The surface covered by this 71-residue minibinder lay on a bacterial nucleotidyltransferase, across a proline-containing loop and the helices beside it. There, small and nonpolar side chains sat among charged arginines, glutamates and a lysine. All the complexes described here were modelled, and the binding outcomes were predicted from them rather than measured.

Target sequence: MQPDQRDAALLWDMVKYSRLIGQITQDVAYAHYLKDRKLQLAVERAVEVVGEAARHVSPAFKEAHPEIPWRGIIAQRNVLAHEYGEINQDRLWMVVTERIPKLLEFLDRLELPPKPTDAET

Starting binder: SKTPKEYLKEFLEDPGKINYFEIFIAWDADDEDIDEILKLAAEHLDNPGIKELYEDALKLKKYREKERAKQ

Predicted complex (target, then binder):
């Protein structure tokens, strides 16, 4: 199923921020991540953005693509929002190292419309 | 690693734990876990959160069956 323009923009945001997570954590050891509060905050925000974008994707598109774990992606964002004061960085690191790469595999298989250019902003 | 029974118990004791159960279904549950979830959830369908998990697990089971049929 081809996404409409609104869903396509949301899916591109999911791709963009998932790739950003990979880029900012590339070659980072877990021990370093646990001591790098700026990196932790960047990861927290990026994962939240991915989940928020997934939440807004149309029900019709989600139903057509059950290979993408929509509820789990959204649930991860909800966990971040509910962990006042201290986010479980051990769990978030598993999201970064295992789940985000798998999500990108699913997203890369989608036939998305061409990414909007920055000239459109 | 937690089992479906443990996730259900945690959710019934604390409804805020629903998101952890959803994450398990989405990423970690194998075919045997999904079958166990369906069995356990069927006993609690009066709970709206459990009903949603049941429907989620059923969709995932049907998707996995369809994918295996292509092989």
């Amino acid at each position: 199923m081809q996404p409409d323009q609104r869903d396509a923009a949301l899916l591109w945001d999911m791709v963009k921020y998932s790739r950003l997570i990979g880029q900012i954590t590339q070659d980072v050891a877990y021990a370093h991540y646990l001591k790098d509060r700026k990196l932790q905050l960047a990861v927290e925000r990026a994962v939240e953005v991915v989940g928020e974008a997934a939440r807004h994707v149309s029900p019709a598109f989600k139903e057509a693509h059950p290979e993408i774990p929509w509820r789990g992606i959204i649930a991860q964002r909800n966990v971040l929002a509910h962990e006042y004061g201290e986010i479980n960085q051990d769990r978030l690191w598993m999201v970064v190292t295992e789940r985000i790469p798998k999500l990108l595999e699913f997203l890369d298989r989608l036939e998305l419309p061409p990414k909007p250019t920055d000239a459109e902003t | 690693s937690k089992t479906p029974k443990e996730y259900l118990k945690e959710f019934l004791e604390d409804p805020g734990k629903i998101n952890y159960f959803e994450i398990f279904i989405a990423w970690d549950a194998d075919d045997e876990d999904i079958d166990e979830i369906l069995k356990l959830a069927a006993e609690h369908l009066d709970n709206p959160g459990i009903k949603e998990l049941y429907e989620d697990a059923l969709k995932l089971k049907k998707y996995r069956e369809k994918e295996r049929a292509k092989q």

The binder first met this surface with two helices. On helix 2, Asn19, Glu22 and Ile23 gathered around target Ala75, and Ile23 also touched target Gln76. Tyr20 lay against target Val79 and Arg91 and hydrogen-bonded to Glu83. Trp27 rested on target Pro69, Arg99 and Lys102, while Asp28 formed a salt bridge with that same Arg99. On helix 4, Glu52 and Asp56 joined Glu22 in salt bridges to target Arg71, Lys59 paired with target Glu63, and Tyr63 covered target Pro66 and Glu67. This starting design served as the current lead.

The sequence containing Glu22Leu + Glu32Lys was predicted to bind about as tightly as the current lead, and was not kept. Leucine exchanged the salt bridge to target Arg71 for packing against that residue and still touched target Ala75. Position 32, on helix 3, had no stable target contact before or after. An arginine has a hydrocarbon stem as well as a charged tip, so one interaction may have paid for the other.

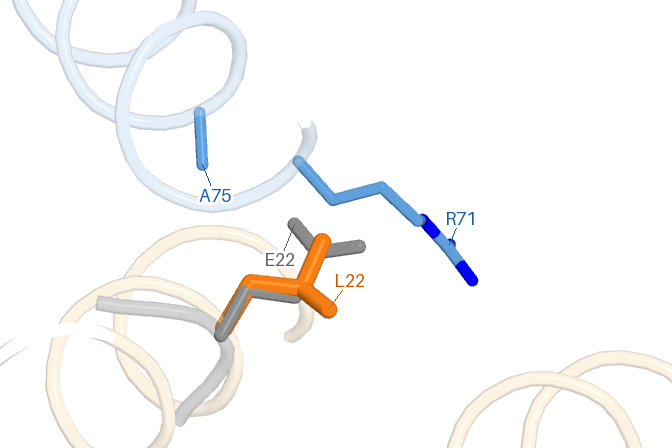
Glu22Leu beside target Arg71 and Ala75, with the old side chain gray, the new one orange and target residues blue. Each close-up shows one of several predicted models, with close polar atoms joined by dashes; the discussion ignores those that don't recur across predictions.

Given Asn19Phe + Tyr20Lys, the binder was expected to bind far worse. The original pair had touched target Ala75, Val79, Glu83 and Arg91, but the variant could not be placed reliably, leaving its contacts unknown. Phenylalanine may have been too bulky, or lysine a poor substitute for an aromatic ring beside a positive arginine.

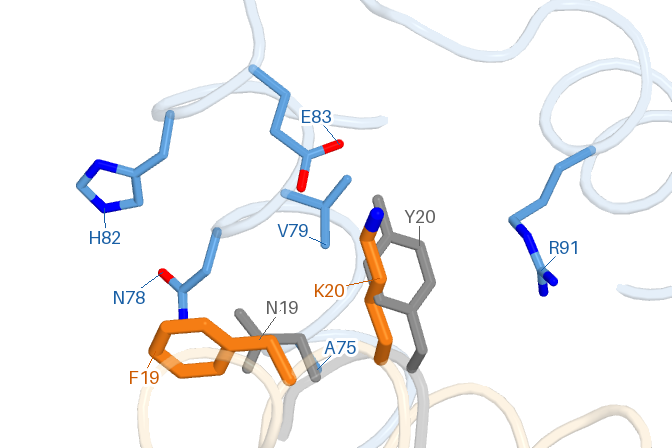
Asn19Phe + Tyr20Lys with target Ala75, Val79, Glu83 and Arg91.

The binding prediction for Glu22Met + Glu52Leu + Leu53Trp + Tyr63Asp was a large loss. The edits removed two acidic partners of target Arg71, enlarged a helix 4 residue with no lasting target contact, and replaced the ring beside target Glu67 with a like charge. No dependable complex emerged, and the damage could not be assigned to one edit.

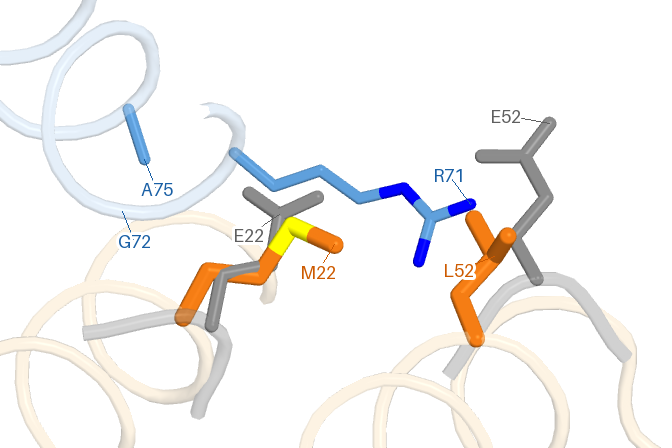
Glu22Met + Glu52Leu near target Arg71, Gly72 and Ala75.

The design carrying Glu22Arg + Ile23Gly + Ala26Phe + Asp56Glu was modelled as binding far more loosely. Its position on the target was uncertain. Arg22 may have repelled target Arg71, and Glu56 lengthened another of that residue's partners. Glycine deleted the side chain that had covered target Ala75 and Gln76, while phenylalanine added bulk where Ala26, on helix 2, had grazed target Pro69 and Gly72.

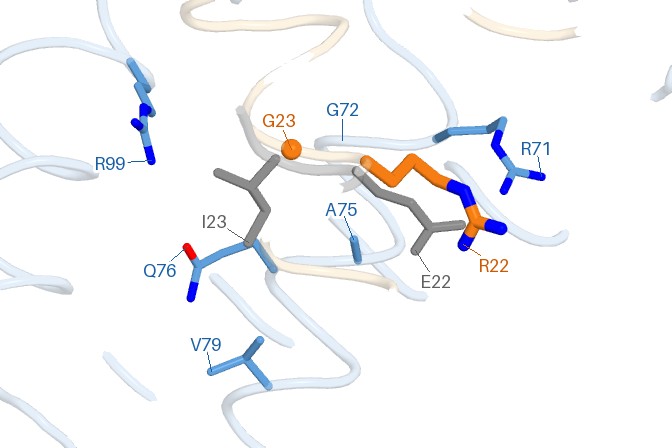
Glu22Arg + Ile23Gly, overlaid on the earlier design's pose, with target Arg71, Ala75 and Gln76.

With Glu22Lys alone, the binder was expected to bind worse. Lysine still touched target Ala75 but could not form the salt bridge to target Arg71. Binder Glu52 lost its bridge to that arginine too, and binder Lys59 now lay close to it. The charge reversal seems to have turned the acidic surroundings of Arg71 into a less welcoming, more positive patch.

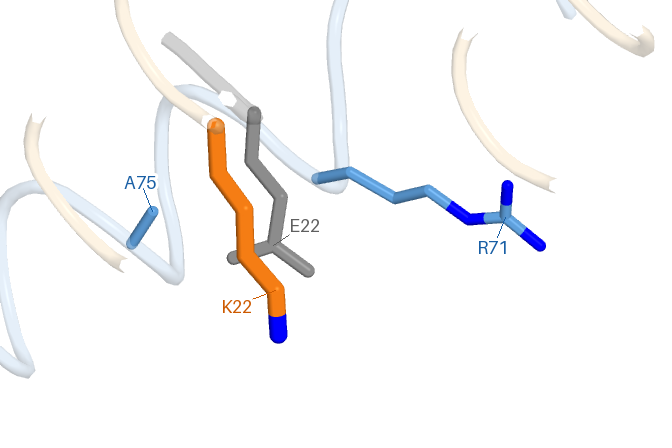
Glu22Lys beside target Arg71 and Ala75.

For Glu22Val + Ala26Pro, the prediction was essentially no change in binding, so the current lead stayed. Neither new residue held a steady target contact, and the binder shifted. Its Asn19 and Ile23 left target Ala75, and Tyr20 lost the hydrogen bond to target Glu83. In return, Ile23 reached target Gly72 and binder Phe24 settled on target Pro69 and Gly72, perhaps balancing the losses.

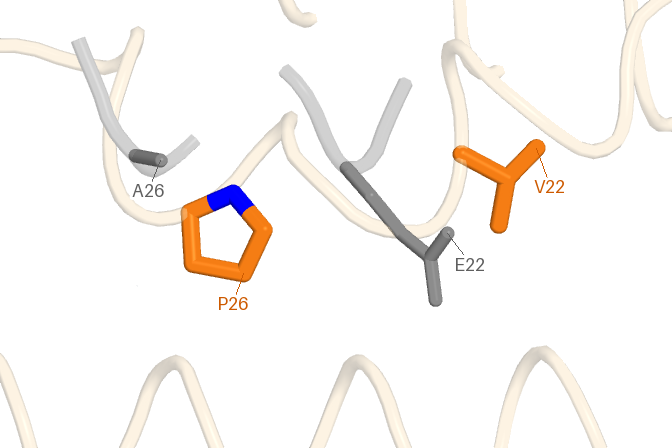
Glu22Val + Ala26Pro, with the old binder overlaid on the new pose.

The sequence containing Asn19Ile + Ile23His + Asp28Glu + Lys59Tyr was predicted to bind much more weakly. Two residues around target Ala75 changed character, the acid paired with target Arg99 grew longer, and the charge paired with target Glu63 disappeared. Polar histidine may have suited the isoleucine's site poorly, but there was no trustworthy structure to check.

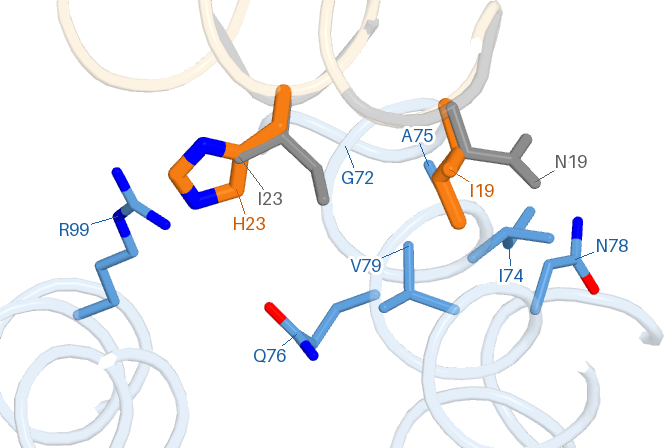
Asn19Ile + Ile23His, overlaid on the earlier design's pose, with target Ala75, Gln76 and Asn78.

A binder given Tyr20Phe + Ile23Val + Glu52Arg + Leu53Arg was expected to bind worse. Although its placement was unresolved, the chemistry suggested several costs. Phenylalanine lacked the hydroxyl that had bonded to target Glu83, and valine offered less surface to target Ala75 and Gln76. The two arginines added positive charge to helix 4, one replacing a partner of target Arg71.

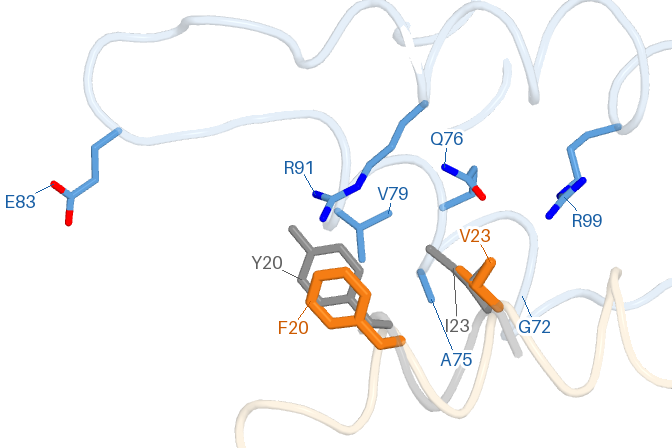
Tyr20Phe + Ile23Val with target Ala75, Gln76, Val79, Glu83 and Arg91.

The computed verdict on Asn19Leu + Ile23Lys + Asp56Arg + Tyr63Val was a large loss of binding. Lysine brought charge to the packing site on target Ala75, arginine replaced an acid facing target Arg71, and valine removed the ring over target Pro66. Any of these, or the leucine, might explain why no convincing complex formed.

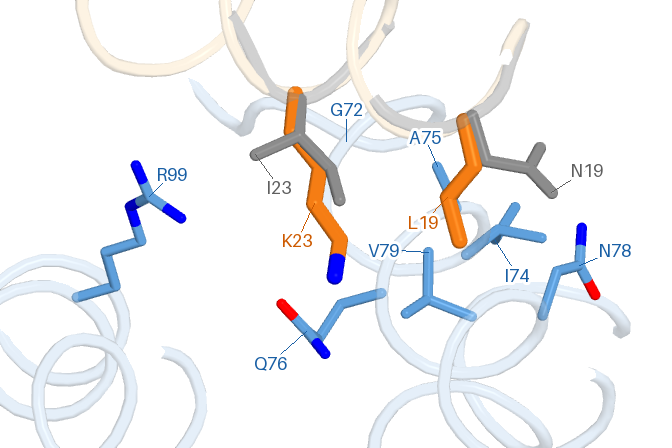
Asn19Leu + Ile23Lys, overlaid on the earlier design's pose, near target Ala75, Gln76 and Asn78.

The design with Asn19Val + Ile23Ala + Glu52Arg + Tyr63His was modelled as binding far more loosely. It had no reliable placement either. Alanine probably covered less of target Ala75 and Gln76 than isoleucine had, and position 52 again carried the same charge as target Arg71. The effects of valine and histidine could not be separated from these.

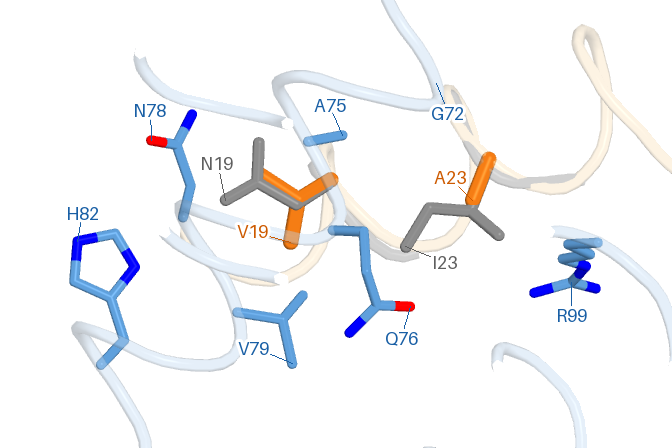
Asn19Val + Ile23Ala, overlaid on the earlier design's pose, with target Ala75, Gln76 and Val79.

Given Asn19Ile + Asp28Glu, the binder was expected to bind far worse. This pair had appeared in an earlier set of four, and it proved sufficient to leave the complex ill-defined. Branched, nonpolar isoleucine may have fitted badly beside target Ala75, or the extra methylene of glutamate may have misaligned the salt bridge to target Arg99. Keeping a charge does not guarantee keeping its geometry.

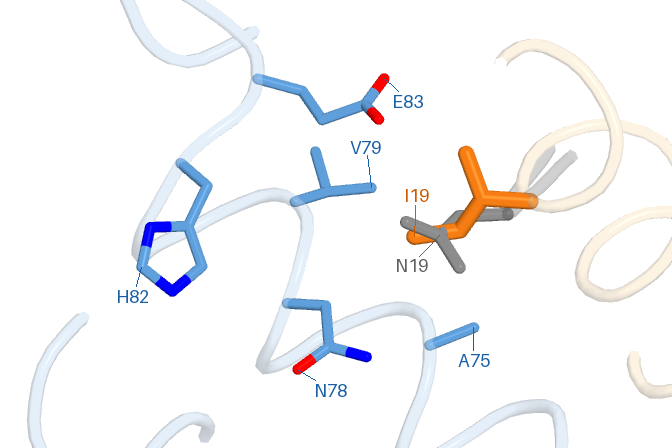
Asn19Ile near target Ala75, Asn78 and Val79.

The binding prediction for Gly16Pro + Lys59Thr was a gain, and this design became the current lead. Position 16, on helix 2, made no stable target contact in either form. Threonine gave up the salt bridge to target Glu63 and only brushed Pro66. Elsewhere, binder Ala26 settled against target Pro69, and Glu22 went from bridging target Arg71 to packing against it. Proline may have stiffened the backbone, or losing the lysine may have eased repulsion near Arg71, but neither edit was tested alone.

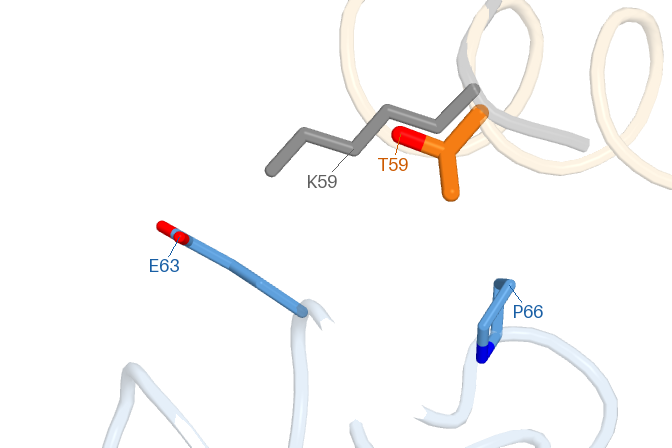
Lys59Thr with target Glu63 and Pro66.

The sequence containing Pro16Met + Asn19Ile + Ile23Phe + Tyr63Val was predicted to bind far more loosely than the new lead. In that lead, Asn19 touched target Ala75 and Asn78 and hydrogen-bonded to the latter, which an isoleucine side chain cannot do. The variant also lost the proline and the ring over target Pro66, and enlarged position 23. Its own contacts were too uncertain to read.

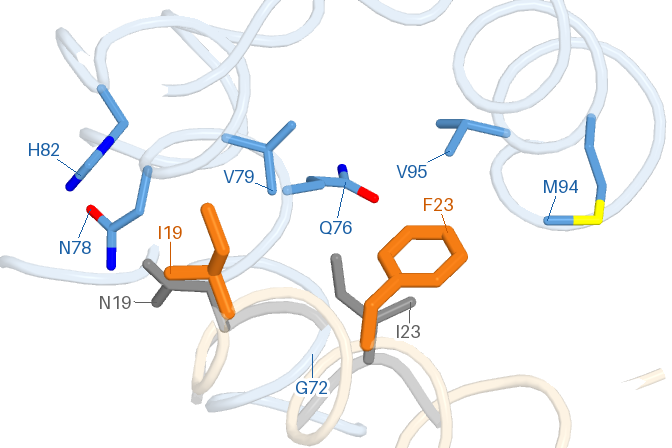
Asn19Ile + Ile23Phe near target Gly72, Gln76, Asn78 and Val79.

With Ala26Tyr alone, the binder was expected to bind far worse. The alanine's methyl group had rested directly on target Pro69, and with tyrosine there the binder found no clear seat. The likeliest inference was a lack of room, since a large ring at such a close approach could hold the whole helix away.

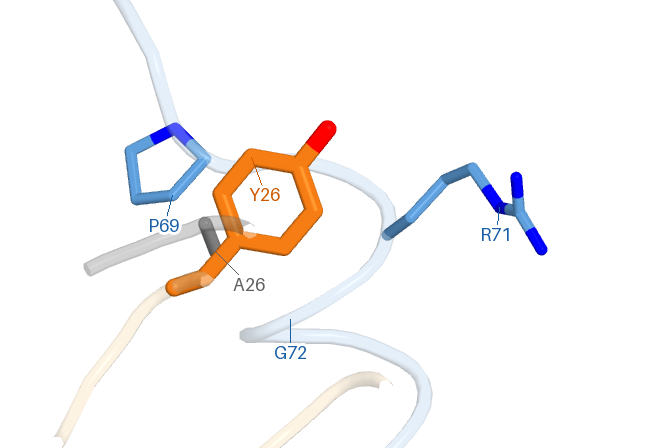
Ala26Tyr beside target Pro69, Arg71 and Gly72.

For Pro16Tyr + Ala26Leu + Trp27Tyr + Asp56Ala, the computed result was a large loss of binding. Besides removing the proline, the edits enlarged position 26, shrank the ring spanning target Pro69, Arg99 and Lys102, and took an acid from target Arg71. Crowding at position 26 was again plausible, though no dependable structure confirmed it.

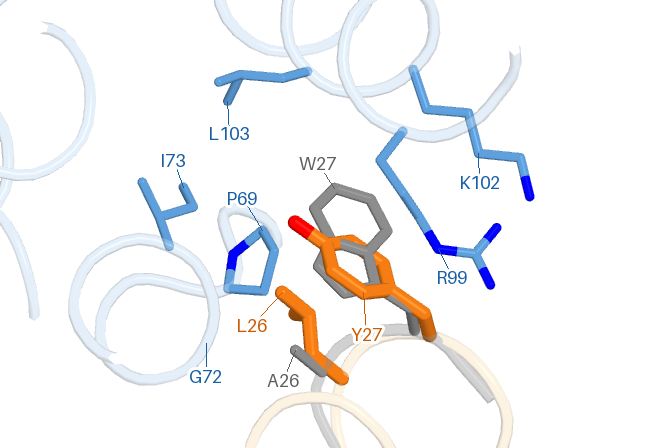
Ala26Leu + Trp27Tyr, overlaid on the earlier design's pose, with target Pro69, Gly72, Arg99 and Lys102.

The design carrying Glu22Lys + Asp28Asn was modelled as binding much more weakly. Residue 22 moved from target Arg71 to Ala75, and neutral Asn28 made a hydrogen bond to target Arg99 in place of the salt bridge. Binder Tyr20 also lost its bond to target Glu83, and Ala26 its packing against target Pro69. Both edits made the binder more positive opposite arginines, which probably cost attraction.

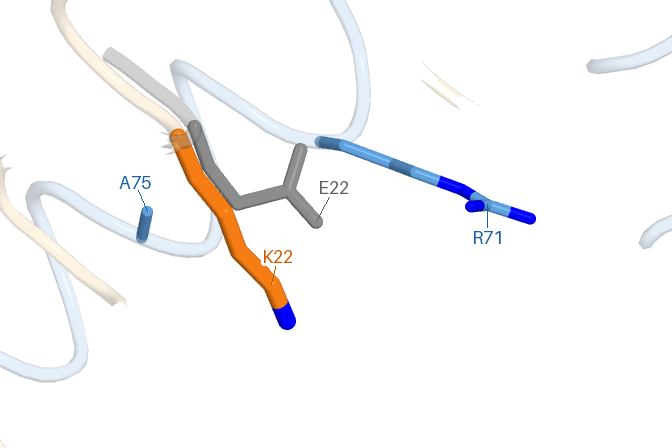
Glu22Lys with target Arg71 and Ala75.

Given Ala26Gly + Ala41Leu + Leu60Val + Arg68Lys, the binder was expected to bind better, and all four edits passed into the current lead. Glycine only grazed target Pro69, but neighbouring Trp27 gained contact with target Gly72, while Asp56 lost its salt bridge to target Arg71. Position 41 on helix 3 and positions 60 and 68 on helix 4 had no lasting target contact before or after. Glycine may have let helix 2 settle differently, but the contacts did not clearly explain the gain.

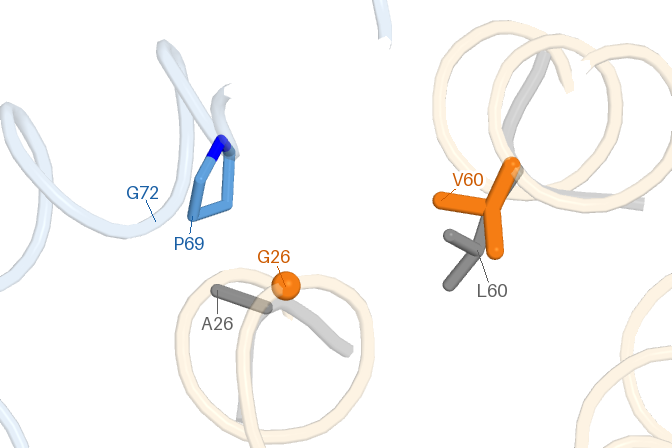
Ala26Gly + Leu60Val with target Pro69 and Gly72.

The binding prediction for Glu22Leu alone was a gain, and the edit was carried forward. Glutamate had been lying against target Arg71 without a salt bridge. Leucine kept that contact and added target Ala75, although binder Trp27 slipped off target Gly72. A nonpolar side chain apparently suited a position that now served for packing. In the starting design the same edit had cost a salt bridge and come with Glu32Lys, either of which might explain why it showed no benefit then.

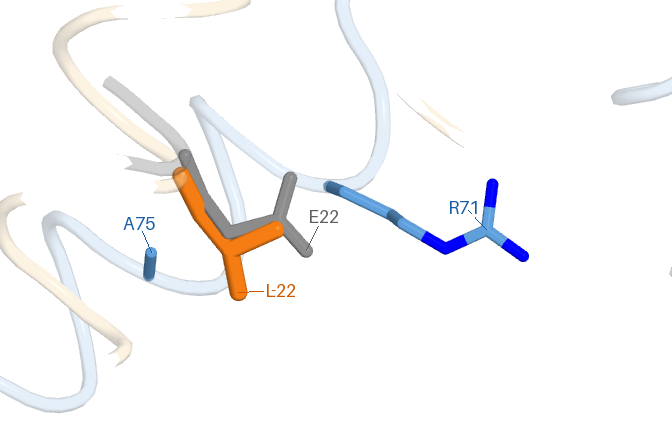
Glu22Leu with target Arg71 and Ala75.

The sequence containing Leu22Asp + Ile23Trp + Asp56Trp + Tyr63Ile was predicted to bind far more loosely. Aspartate replaced the leucine lying on target Arg71 and Ala75, tryptophans added bulk beside both of those residues, and the ring over target Pro66 was gone. Crowding and lost packing were both plausible, but the complex could not be modelled with confidence.

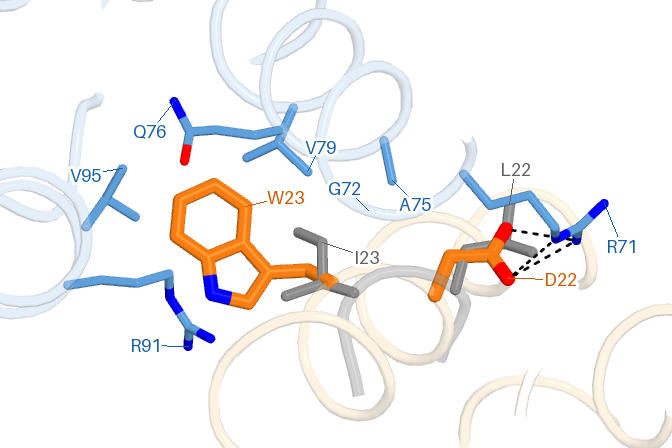
Leu22Asp + Ile23Trp near target Arg71, Ala75, Gln76 and Val79.

The best design overall therefore carried Gly16Pro + Glu22Leu + Ala26Gly + Ala41Leu + Lys59Thr + Leu60Val + Arg68Lys. It was predicted to bind far better than the start, with a confidently modelled interface.

Final binder: SKTPKEYLKEFLEDPPKINYFLIFIGWDADDEDIDEILKLLAEHLDNPGIKELYEDALTVKKYREKEKAKQ

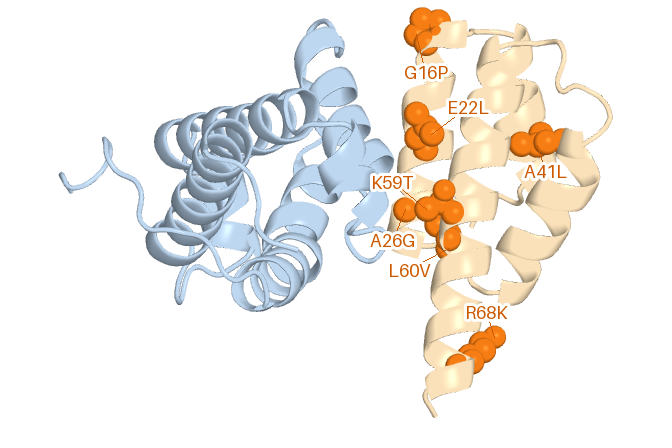
The whole final complex, with the target pale blue, the binder pale orange and side chains that differ from the start as orange spheres.

The predictions favored a binder whose helix 2 carried most of the interface. That meant a small polar Asn19 hydrogen-bonding to target Asn78, and Tyr20 laying its ring on target Val79 and Arg91 while bonding to Glu83. Medium-sized nonpolar Leu22 and Ile23 covered target Ala75, glycine or alanine left room at position 26, broad Trp27 spanned target Pro69, Ile73, Arg99 and Lys102, and acidic Asp28 paired with Arg99. On helix 4, Glu52 formed a salt bridge to target Arg71, Asp56 lay against the same arginine, and aromatic Tyr63 covered target Pro66 and Glu67. Proline at 16 and threonine at 59 were favored as a pair.

The clearest things to avoid, each shown by a single edit, were positive charge at position 22 and a bulky ring at 26. Every design that replaced binder Asn19, Tyr20, Ile23, Trp27, Asp28, Glu52, Asp56 or Tyr63 also had weaker predicted binding. Those edits always came in groups, so the predictions favored keeping these residues without establishing how much each one contributed.